Engineer: The target is UPF0102 protein HY044_01295 from the Patescibacteria group, or possibly one domain of it.

Target sequence: MKQENKLKGSKGENIARVYLQNKGYKIIDQNFENKFGELDLIMSKENTLIFIEVKLKTGDDFGSPEEMINSHKLRQIQNTGVSYLQKFPEIDNLYAQKQIDAVCIVLGPKGKVIRINHYENITF

Starting nanobody, numbered sequentially: QVQLQESGGGLVQPGGSLRLSCAASGSISGMIFNGWYRQDPGKGRELVALIFRNDATGYAGSVKGRFTISRDNAKNTVYLEMSSLKPEDTAVYYCNALIRLSSSDRKKFWGQGTQVTVSS

Backbone model:
């Protein structure tokens, strides 16, 4: 269970990273965790630092990946992001703008990507 | 487990130039940024310049326009090109690296330092 979920999370993050890199985003850091929560991908584009939440579902999973992103999760990401920036002021100082995005991925048979949706600057 | 080795320091006259090098060895996967810091005798260490994995750079106001940080990924080496040097640039210069070691562990690694002395 834990190992399978870790492999799914890592696969989703790799798909999202490549997708966003093709859109001109650049990787800064990834897979940060502390007592407040986790940050999946930390990327930049122009003057903006972006915390990317990645959700992945397969065809046999119930619901959509978008349903896993709610106000509680957004608050967790916000708190963890603040902690990250306080710990690494060099990164905070380089980027004037900060935002939280989501990348939602649905896989089909044999791991084929059915869809990827990128939601910029999410709020609730 | 990352080791950083500075070189290129020395004695130079005001208005002169030097190039500092910082060669990295060991596991550098997970590198987030490299930096140059300097320390005057009896004072705290101050940031001089940063270069990030995405090639973004930052500079202290006192060196902007005179110093340039760059990276050669093939040699795992970061450079600080210093020009128009002033006596107030006299310091021990340290390179560092911020490296992600695990999801909960990021660590700064430091070199041993190299002396730069600017005097007539």
């Amino acid at each position: 269970m834990k190992q399978e979920n870790k492999l799914k999370g890592s696969k989703g993050e790799n798909i999202a990273r490549v997708y966003l890199q093709n859109k001109g985003y650049k990787i800064i850091d990834q897979n940060f965790e502390n007592k407040f929560g986790e940050l999946d991908l930390i990327m930049s584009k122009e003057n903006t630092l972006i915390f990317i939440e990645v959700k992945l579902k397969t065809g046999d999973d119930f619901g959509s990946p978008e349903e896993m992103i709610n106000s509680h999760k957004l608050r967790q990401i916000q708190n963890t992001g603040v902690s990250y920036l306080q710990k690494f002021p060099e990164i905070d100082n380089l980027y004037a703008q900060k935002q939280i995005d989501a990348v939602c991925i649905v896989l089909g048979p044999k791991g084929k990507v059915i869809r990827i949706n990128h939601y910029e600057n999410i709020t609730f | 487990q990352v080791q950083l080795q500075e070189s290129g320091g020395g004695l130079v006259q005001p208005g002169g130039s030097l190039r500092l090098s910082c060669a990295a060895s060991g596991s550098i996967s997970g590198m987030i940024f490299n930096g140059w810091y300097r320390q005057d005798p009896g004072k705290g260490r101050e940031l001089v310049a940063l270069i990030f994995r995405n090639d973004a750079t930052g500079y202290a106001g006192s060196v902007k326009g005179r110093f340039t940080i760059s990276r050669d990924n093939a040699k795992n080496t970061v450079y600080l090109e210093m020009s128009s040097l002033k006596p107030e640039d006299t310091a021990v210069y340290y390179c560092n690296a911020l490296i992600r070691l695990s999801s909960s562990d990021r660590k700064k690694f430091w070199g041993q330092g190299t002396q730069v002395t600017v005097s007539s």

Where is the site?

Analyst: It spans target strand residues Lys26 to Glu33, helix residues including Glu90, Ile91 and Leu94, and loop residues such as Phe88 and Tyr95. All structures and outcomes here come from a prediction model, and real binding may differ.

Engineer: The first step changes the binder's arginine 100 to phenylalanine, in CDR3.

Analyst: Arg100 only grazes target Asp29 and Gln30, yet the variant ranks far lower. The model cannot place it reliably, so contacts offer no explanation, though positive charge may matter near Asp29.

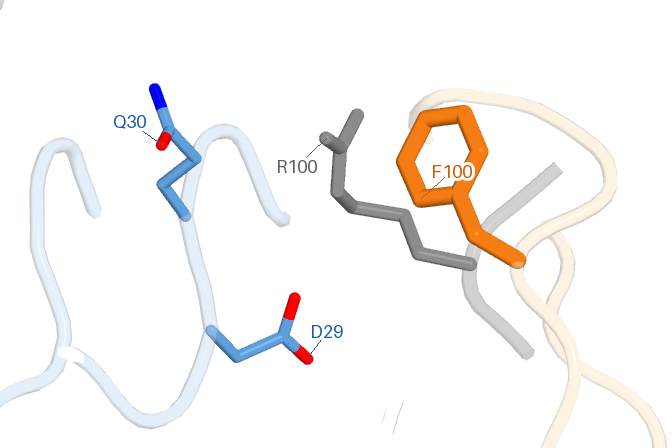
Arginine 100 to phenylalanine near Asp29 and Gln30, with the old side chain gray, the new one orange and target residues blue. The close-ups each come from a single predicted structure, whose polar contacts are dashed; only those that persist from model to model count as bonds in the text.

Engineer: What about serine 104 to proline?

Analyst: This CDR3 serine brushes target Glu33. The substitution is predicted to weaken binding. Proline rests against Glu33, but binder Ser103 loses its packing and hydrogen bonds there, bonding instead to the target's Asn31 backbone. The rigid ring probably distorts the loop.

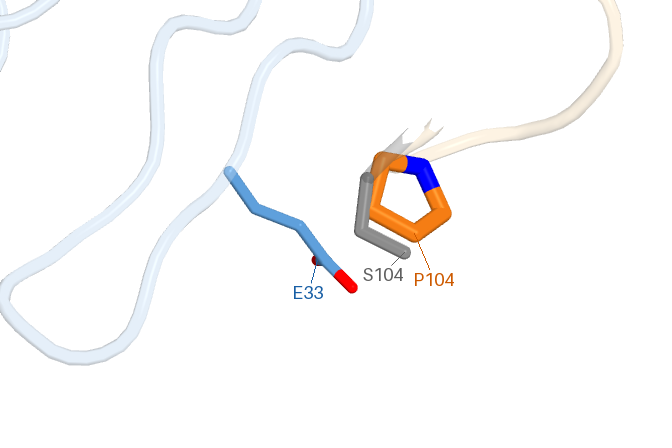
Serine 104 to proline beside target Glu33.

Engineer: And leucine 98 to methionine, also in CDR3?

Analyst: Leu98 lies against target Phe88. Methionine is inferior by the score. It keeps that contact, and binder Asn54 gains a bond to the target's Ile27 backbone, so the cause is unclear; methionine's flexibility may carry a cost.

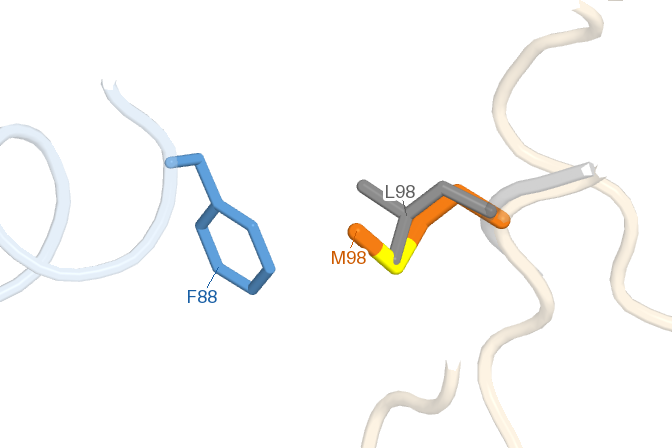
Leucine 98 to methionine beside target Phe88.

Engineer: Take two CDR2 substitutions together: phenylalanine 52 to alanine and alanine 56 to leucine.

Analyst: Phe52 packs against target Ile91 and Leu94, while Ala56 skims Leu94 and Tyr95. The pair is predicted to bind much more tightly and becomes the parent sequence, on which later steps build. Ala52 makes little contact, but Leu56 covers target Asn47, Leu94 and Tyr95. Binder Arg53 now meets target Ile28 and binder Asn54 meets Tyr95, although Ser103 loses a hydrogen bond. Relocating the bulk may seat CDR2 better, but neither substitution can be credited alone.

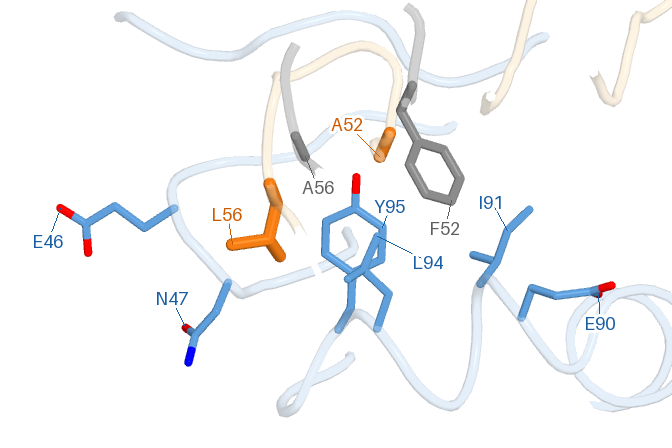
Phenylalanine 52 to alanine and alanine 56 to leucine, with target Asn47, Ile91, Leu94 and Tyr95.

Engineer: How does arginine 106 to glutamine fare?

Analyst: In CDR3, Arg106 forms a salt bridge with target Asp29, bonds to the Gln30 backbone and packs against Phe32 and Phe88. Glutamine is expected to reduce affinity sharply. It retains the aromatic contacts and bonds to target Lys87, but loses arginine's polar links. Binder Arg100 takes over Asp29, apparently without making up the loss.

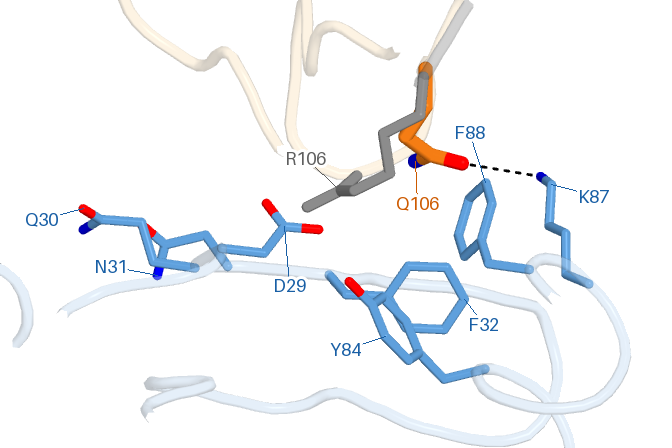
Arginine 106 to glutamine among target Asp29, Gln30, Phe32, Lys87 and Phe88.

Engineer: Suppose we combine leucine 56 to valine with serine 103 to glutamate.

Analyst: Leu56 contacts target Asn47, Leu94 and Tyr95; Ser103 sits against target Glu33, paired backbone to backbone. The combination is computed to be strongly unfavorable. The shorter valine misses Asn47, and binder Asn54 stops packing on Tyr95. Glu103 keeps the backbone pairing but brings negative charge close to Glu33. Repulsion and poorer packing could both contribute.

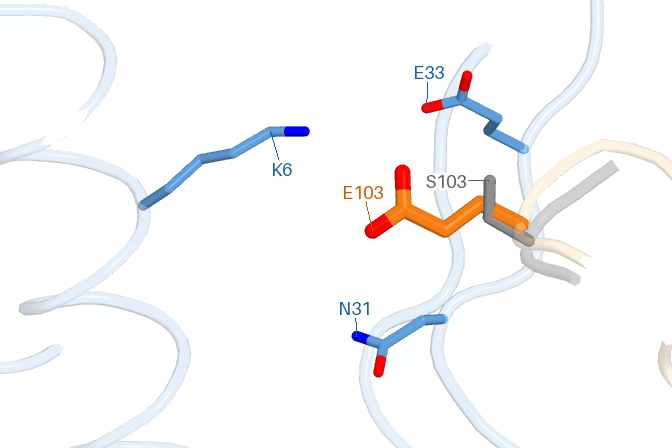
Serine 103 to glutamate near target Asn31 and Glu33.

Engineer: What of phenylalanine 33 to leucine with arginine 106 to aspartate?

Analyst: Phe33, in CDR1, rests on target Glu90 and Ile91, while Arg106 links Asp29, Gln30, Phe32 and Phe88. This variant ranks far lower, and no dependable binding arrangement emerges. An aspartate facing Asp29 would plausibly be repelled, though the smaller residue at 33 may share the blame.

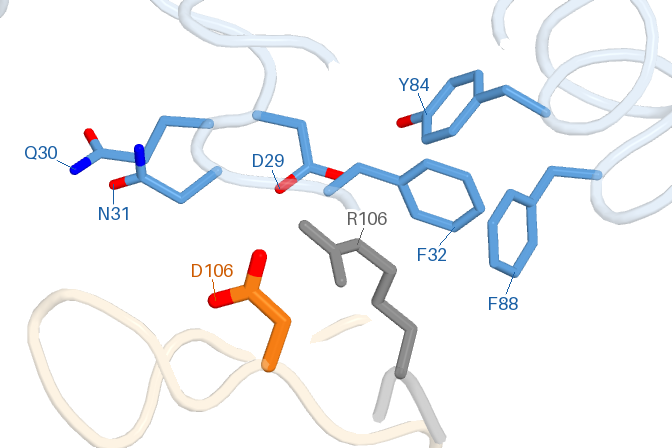
Arginine 106 to aspartate, overlaid on the earlier design's pose, near target Asp29, Phe32 and Phe88.

Engineer: In CDR2, how about leucine 50 to arginine?

Analyst: Leu50 packs against target Glu90 and Leu94. Predicted binding is much weaker. Arginine keeps Leu94 and bonds to the target's Asn93 backbone, but leaves Glu90 without forming a salt bridge. A compact nonpolar side chain seems to fit better.

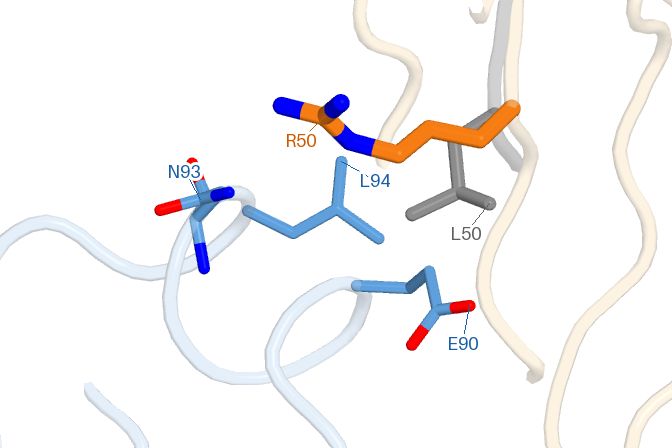
Leucine 50 to arginine near target Glu90, Asn93 and Leu94.

Engineer: And asparagine 54 to aspartate?

Analyst: This CDR2 asparagine touches target Lys26, Ile28 and Tyr95, and hydrogen-bonds to Ser44 and Tyr95. Aspartate is expected to enhance affinity, and joins the parent sequence. It keeps all those contacts; elsewhere, binder Ser103 regains its hydrogen bond to Glu33 and Leu56 leaves Asn47. The carboxylate may accept stronger hydrogen bonds and complement Lys26, although no salt bridge appears.

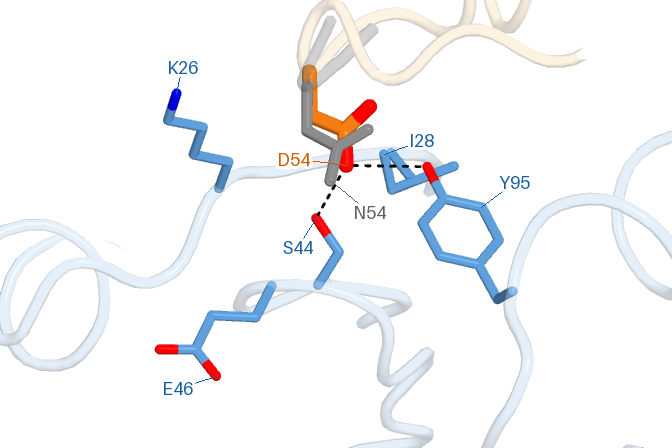
Asparagine 54 to aspartate among target Lys26, Ile28, Ser44 and Tyr95.

Engineer: Consider isoleucine 32 to methionine with leucine 56 to phenylalanine.

Analyst: Ile32, in CDR1, lies against target Asp29, and Leu56 against Leu94 and Tyr95. By the score, the pair is far inferior. Methionine keeps Asp29, and phenylalanine extends to target Glu46 and Asn47. However, the binder loses Tyr37's hydrogen bond to Glu90, Leu50's contact with Leu94 and Asp54's packing on Tyr95. The ring may displace its neighbors, but its effect is not isolated.

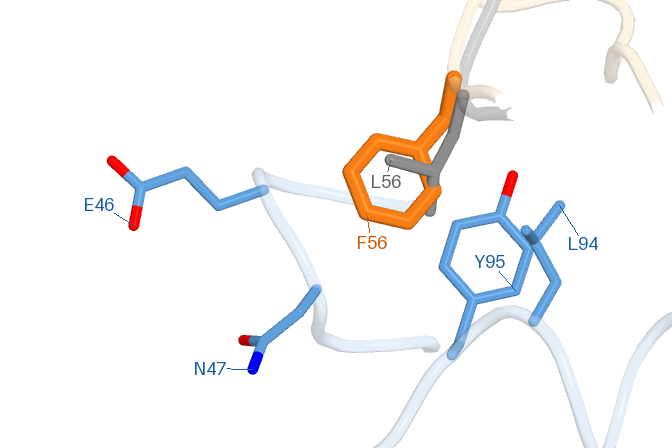
Leucine 56 to phenylalanine near target Glu46, Asn47, Leu94 and Tyr95.

Engineer: What does lysine 108 to asparagine do?

Analyst: Lys108, in CDR3, forms a salt bridge with target Glu90. The variant ranks about level, so the parent sequence stays. Asparagine makes no lasting contact, suggesting the bridge adds little, perhaps because water competes for both charges.

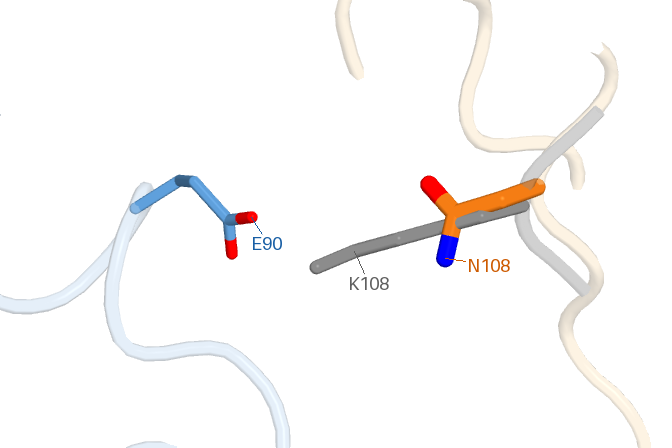
Lysine 108 to asparagine near target Glu90.

Engineer: And phenylalanine 33 to tryptophan with lysine 108 to serine?

Analyst: Both original residues meet target Glu90, and Phe33 also touches Ile91. The pair is computed to be unfavorable. Tryptophan keeps the same partners, while serine loses the bridge. Since asparagine loses it harmlessly, tryptophan's bulk is the likelier cause, though that is unproven.

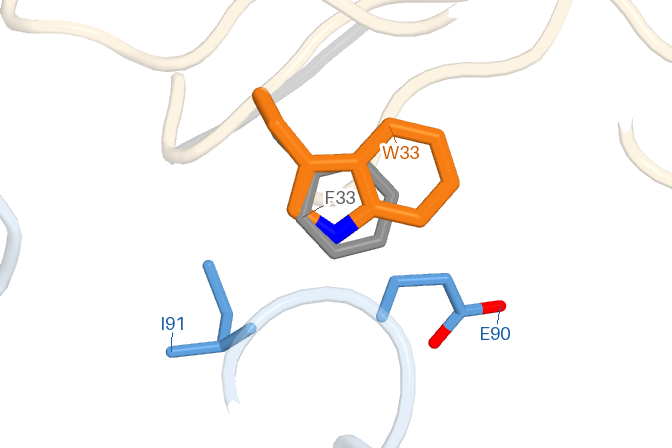
Phenylalanine 33 to tryptophan beside target Glu90 and Ile91.

Engineer: What happens with methionine 31 to serine, in CDR1?

Analyst: Met31 hardly reaches target Ile28. Predicted affinity is essentially unchanged, and the parent sequence keeps methionine. Serine has no persistent partner, and despite small contact gains nearby, the position looks peripheral.

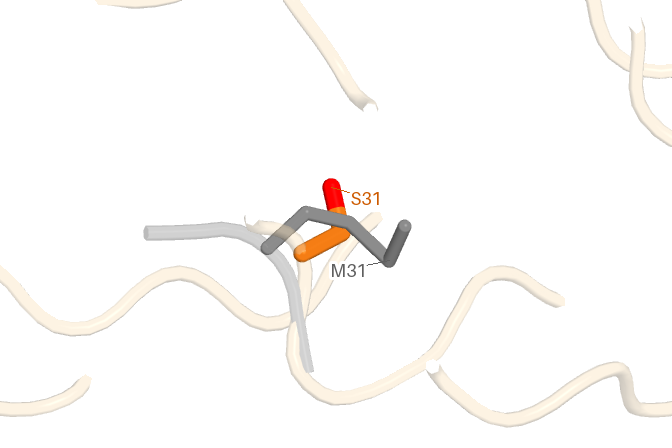
Methionine 31 to serine, with no target residue close enough to draw.

Engineer: How about isoleucine 32 to histidine with serine 103 to glycine?

Analyst: Ile32 touches target Asp29, while Ser103 holds Glu33 through packing and hydrogen bonds. A large drop in affinity is expected. Histidine adds bonds to Asp29 and the target's Ile28 backbone, but glycine lets go of Glu33 entirely. A looser CDR3 could be responsible, though histidine may also cost something.

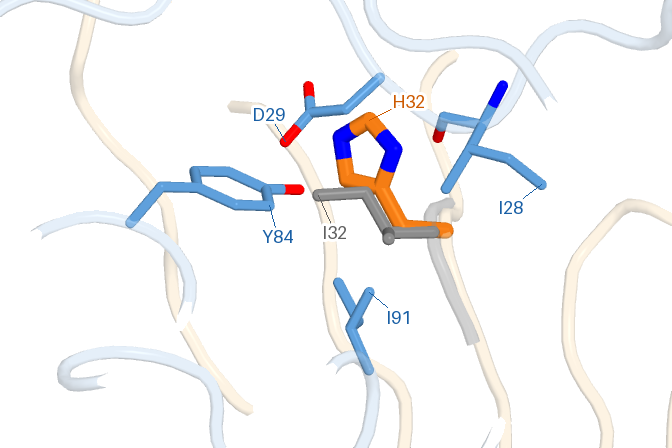
Isoleucine 32 to histidine near target Ile28 and Asp29.

Engineer: And arginine 106 to phenylalanine?

Analyst: Arg106 bonds to target Asp29 and Gln30 while lying against Phe32 and Phe88. Phenylalanine ranks lower. It packs against Asp29 and both rings but cannot make the polar links, and binder Arg100 again pairs with Asp29. Its decline is milder than glutamine's, on a different parent sequence, so aromatic packing may partly compensate.

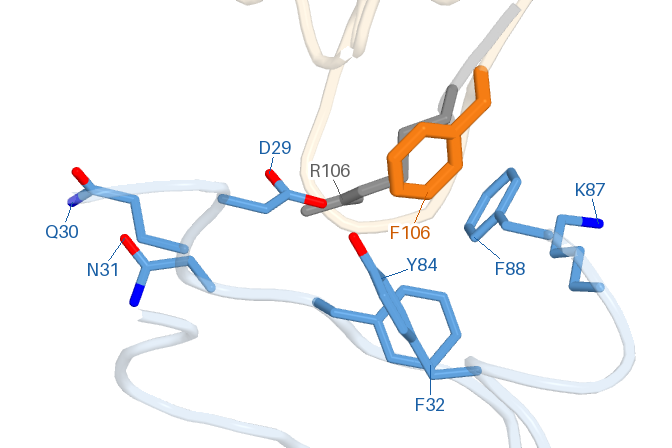
Arginine 106 to phenylalanine among target Asp29, Gln30, Phe32 and Phe88.

Engineer: What about lysine 108 to tyrosine?

Analyst: Lysine pairs with target Glu90. Tyrosine is comparable by the score and is not carried forward. It hydrogen-bonds to Glu90 and packs against it and target Phe88, so this position seems to tolerate varied chemistry without rewarding extra contact.

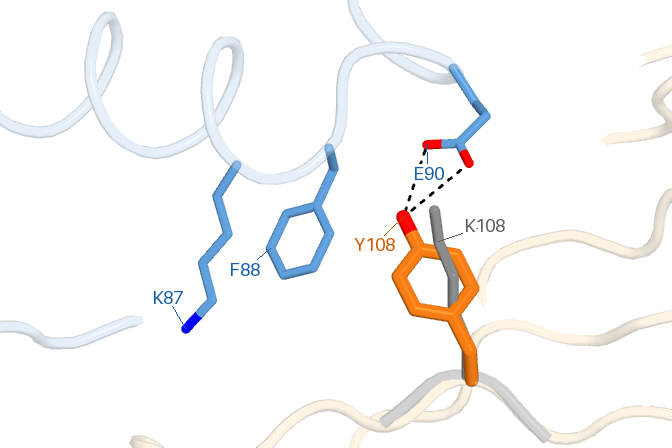
Lysine 108 to tyrosine near target Phe88 and Glu90.

Engineer: And glycine 58 to proline, in CDR2?

Analyst: Gly58 just grazes target Leu94. The variant is predicted to bind more weakly. Proline packs against Leu94, but the binder's framework Tyr37 loses its hydrogen bond to Glu90, perhaps because the stiffer backbone shifts the fit.

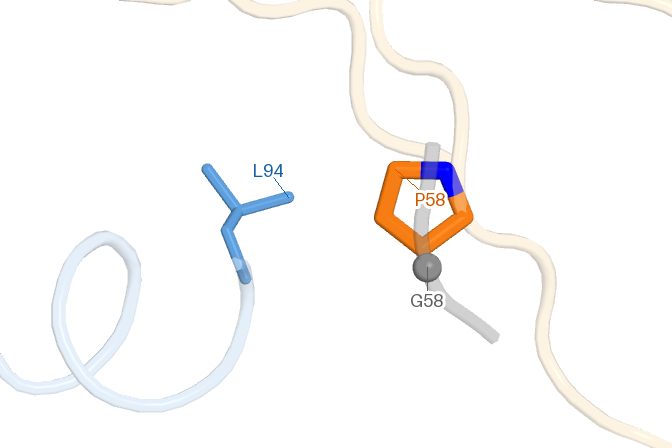
Glycine 58 to proline beside target Leu94.

Engineer: Which design ranks highest overall?

Analyst: The one carrying phenylalanine 52 to alanine, asparagine 54 to aspartate and alanine 56 to leucine. It ranks far above the start, with a confidently modelled interface.

Final sequence: QVQLQESGGGLVQPGGSLRLSCAASGSISGMIFNGWYRQDPGKGRELVALIARDDLTGYAGSVKGRFTISRDNAKNTVYLEMSSLKPEDTAVYYCNALIRLSSSDRKKFWGQGTQVTVSS

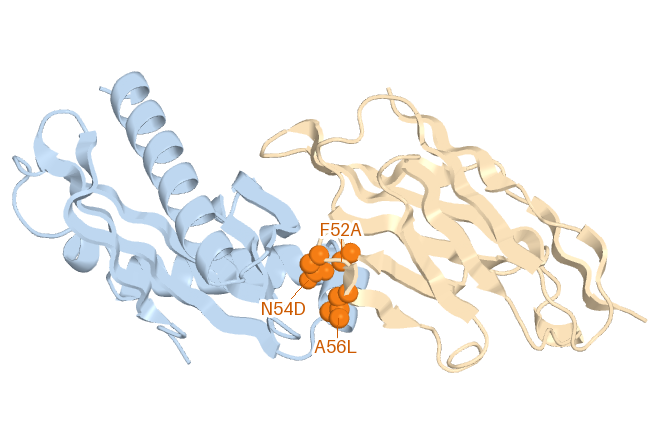
The final complex, with the target pale blue, the binder pale orange and side chains that differ from the start as orange spheres.

Engineer: So what does this target want from a binder?

Analyst: In CDR2, the predictions favor a small residue at 52 together with leucine at 56 over target Leu94 and Tyr95, nonpolar Leu50, and aspartate at 54 bonding to target Ser44 and Tyr95. In CDR3, they favor Arg106 for combining charge with packing, Arg100 nearby, Leu98 against target Phe88, and Ser103 paired with target Glu33. Binder Ile32, Phe33 and Tyr37 seem worth retaining, though none is varied alone, while positions 31 and 108 look tolerant.

The predictions disfavor proline at 58 or 104, arginine at 50 and, more tentatively, acidic residues facing target Asp29 or Glu33 and larger rings at 33 or 56. Added contacts offer little when they displace existing ones.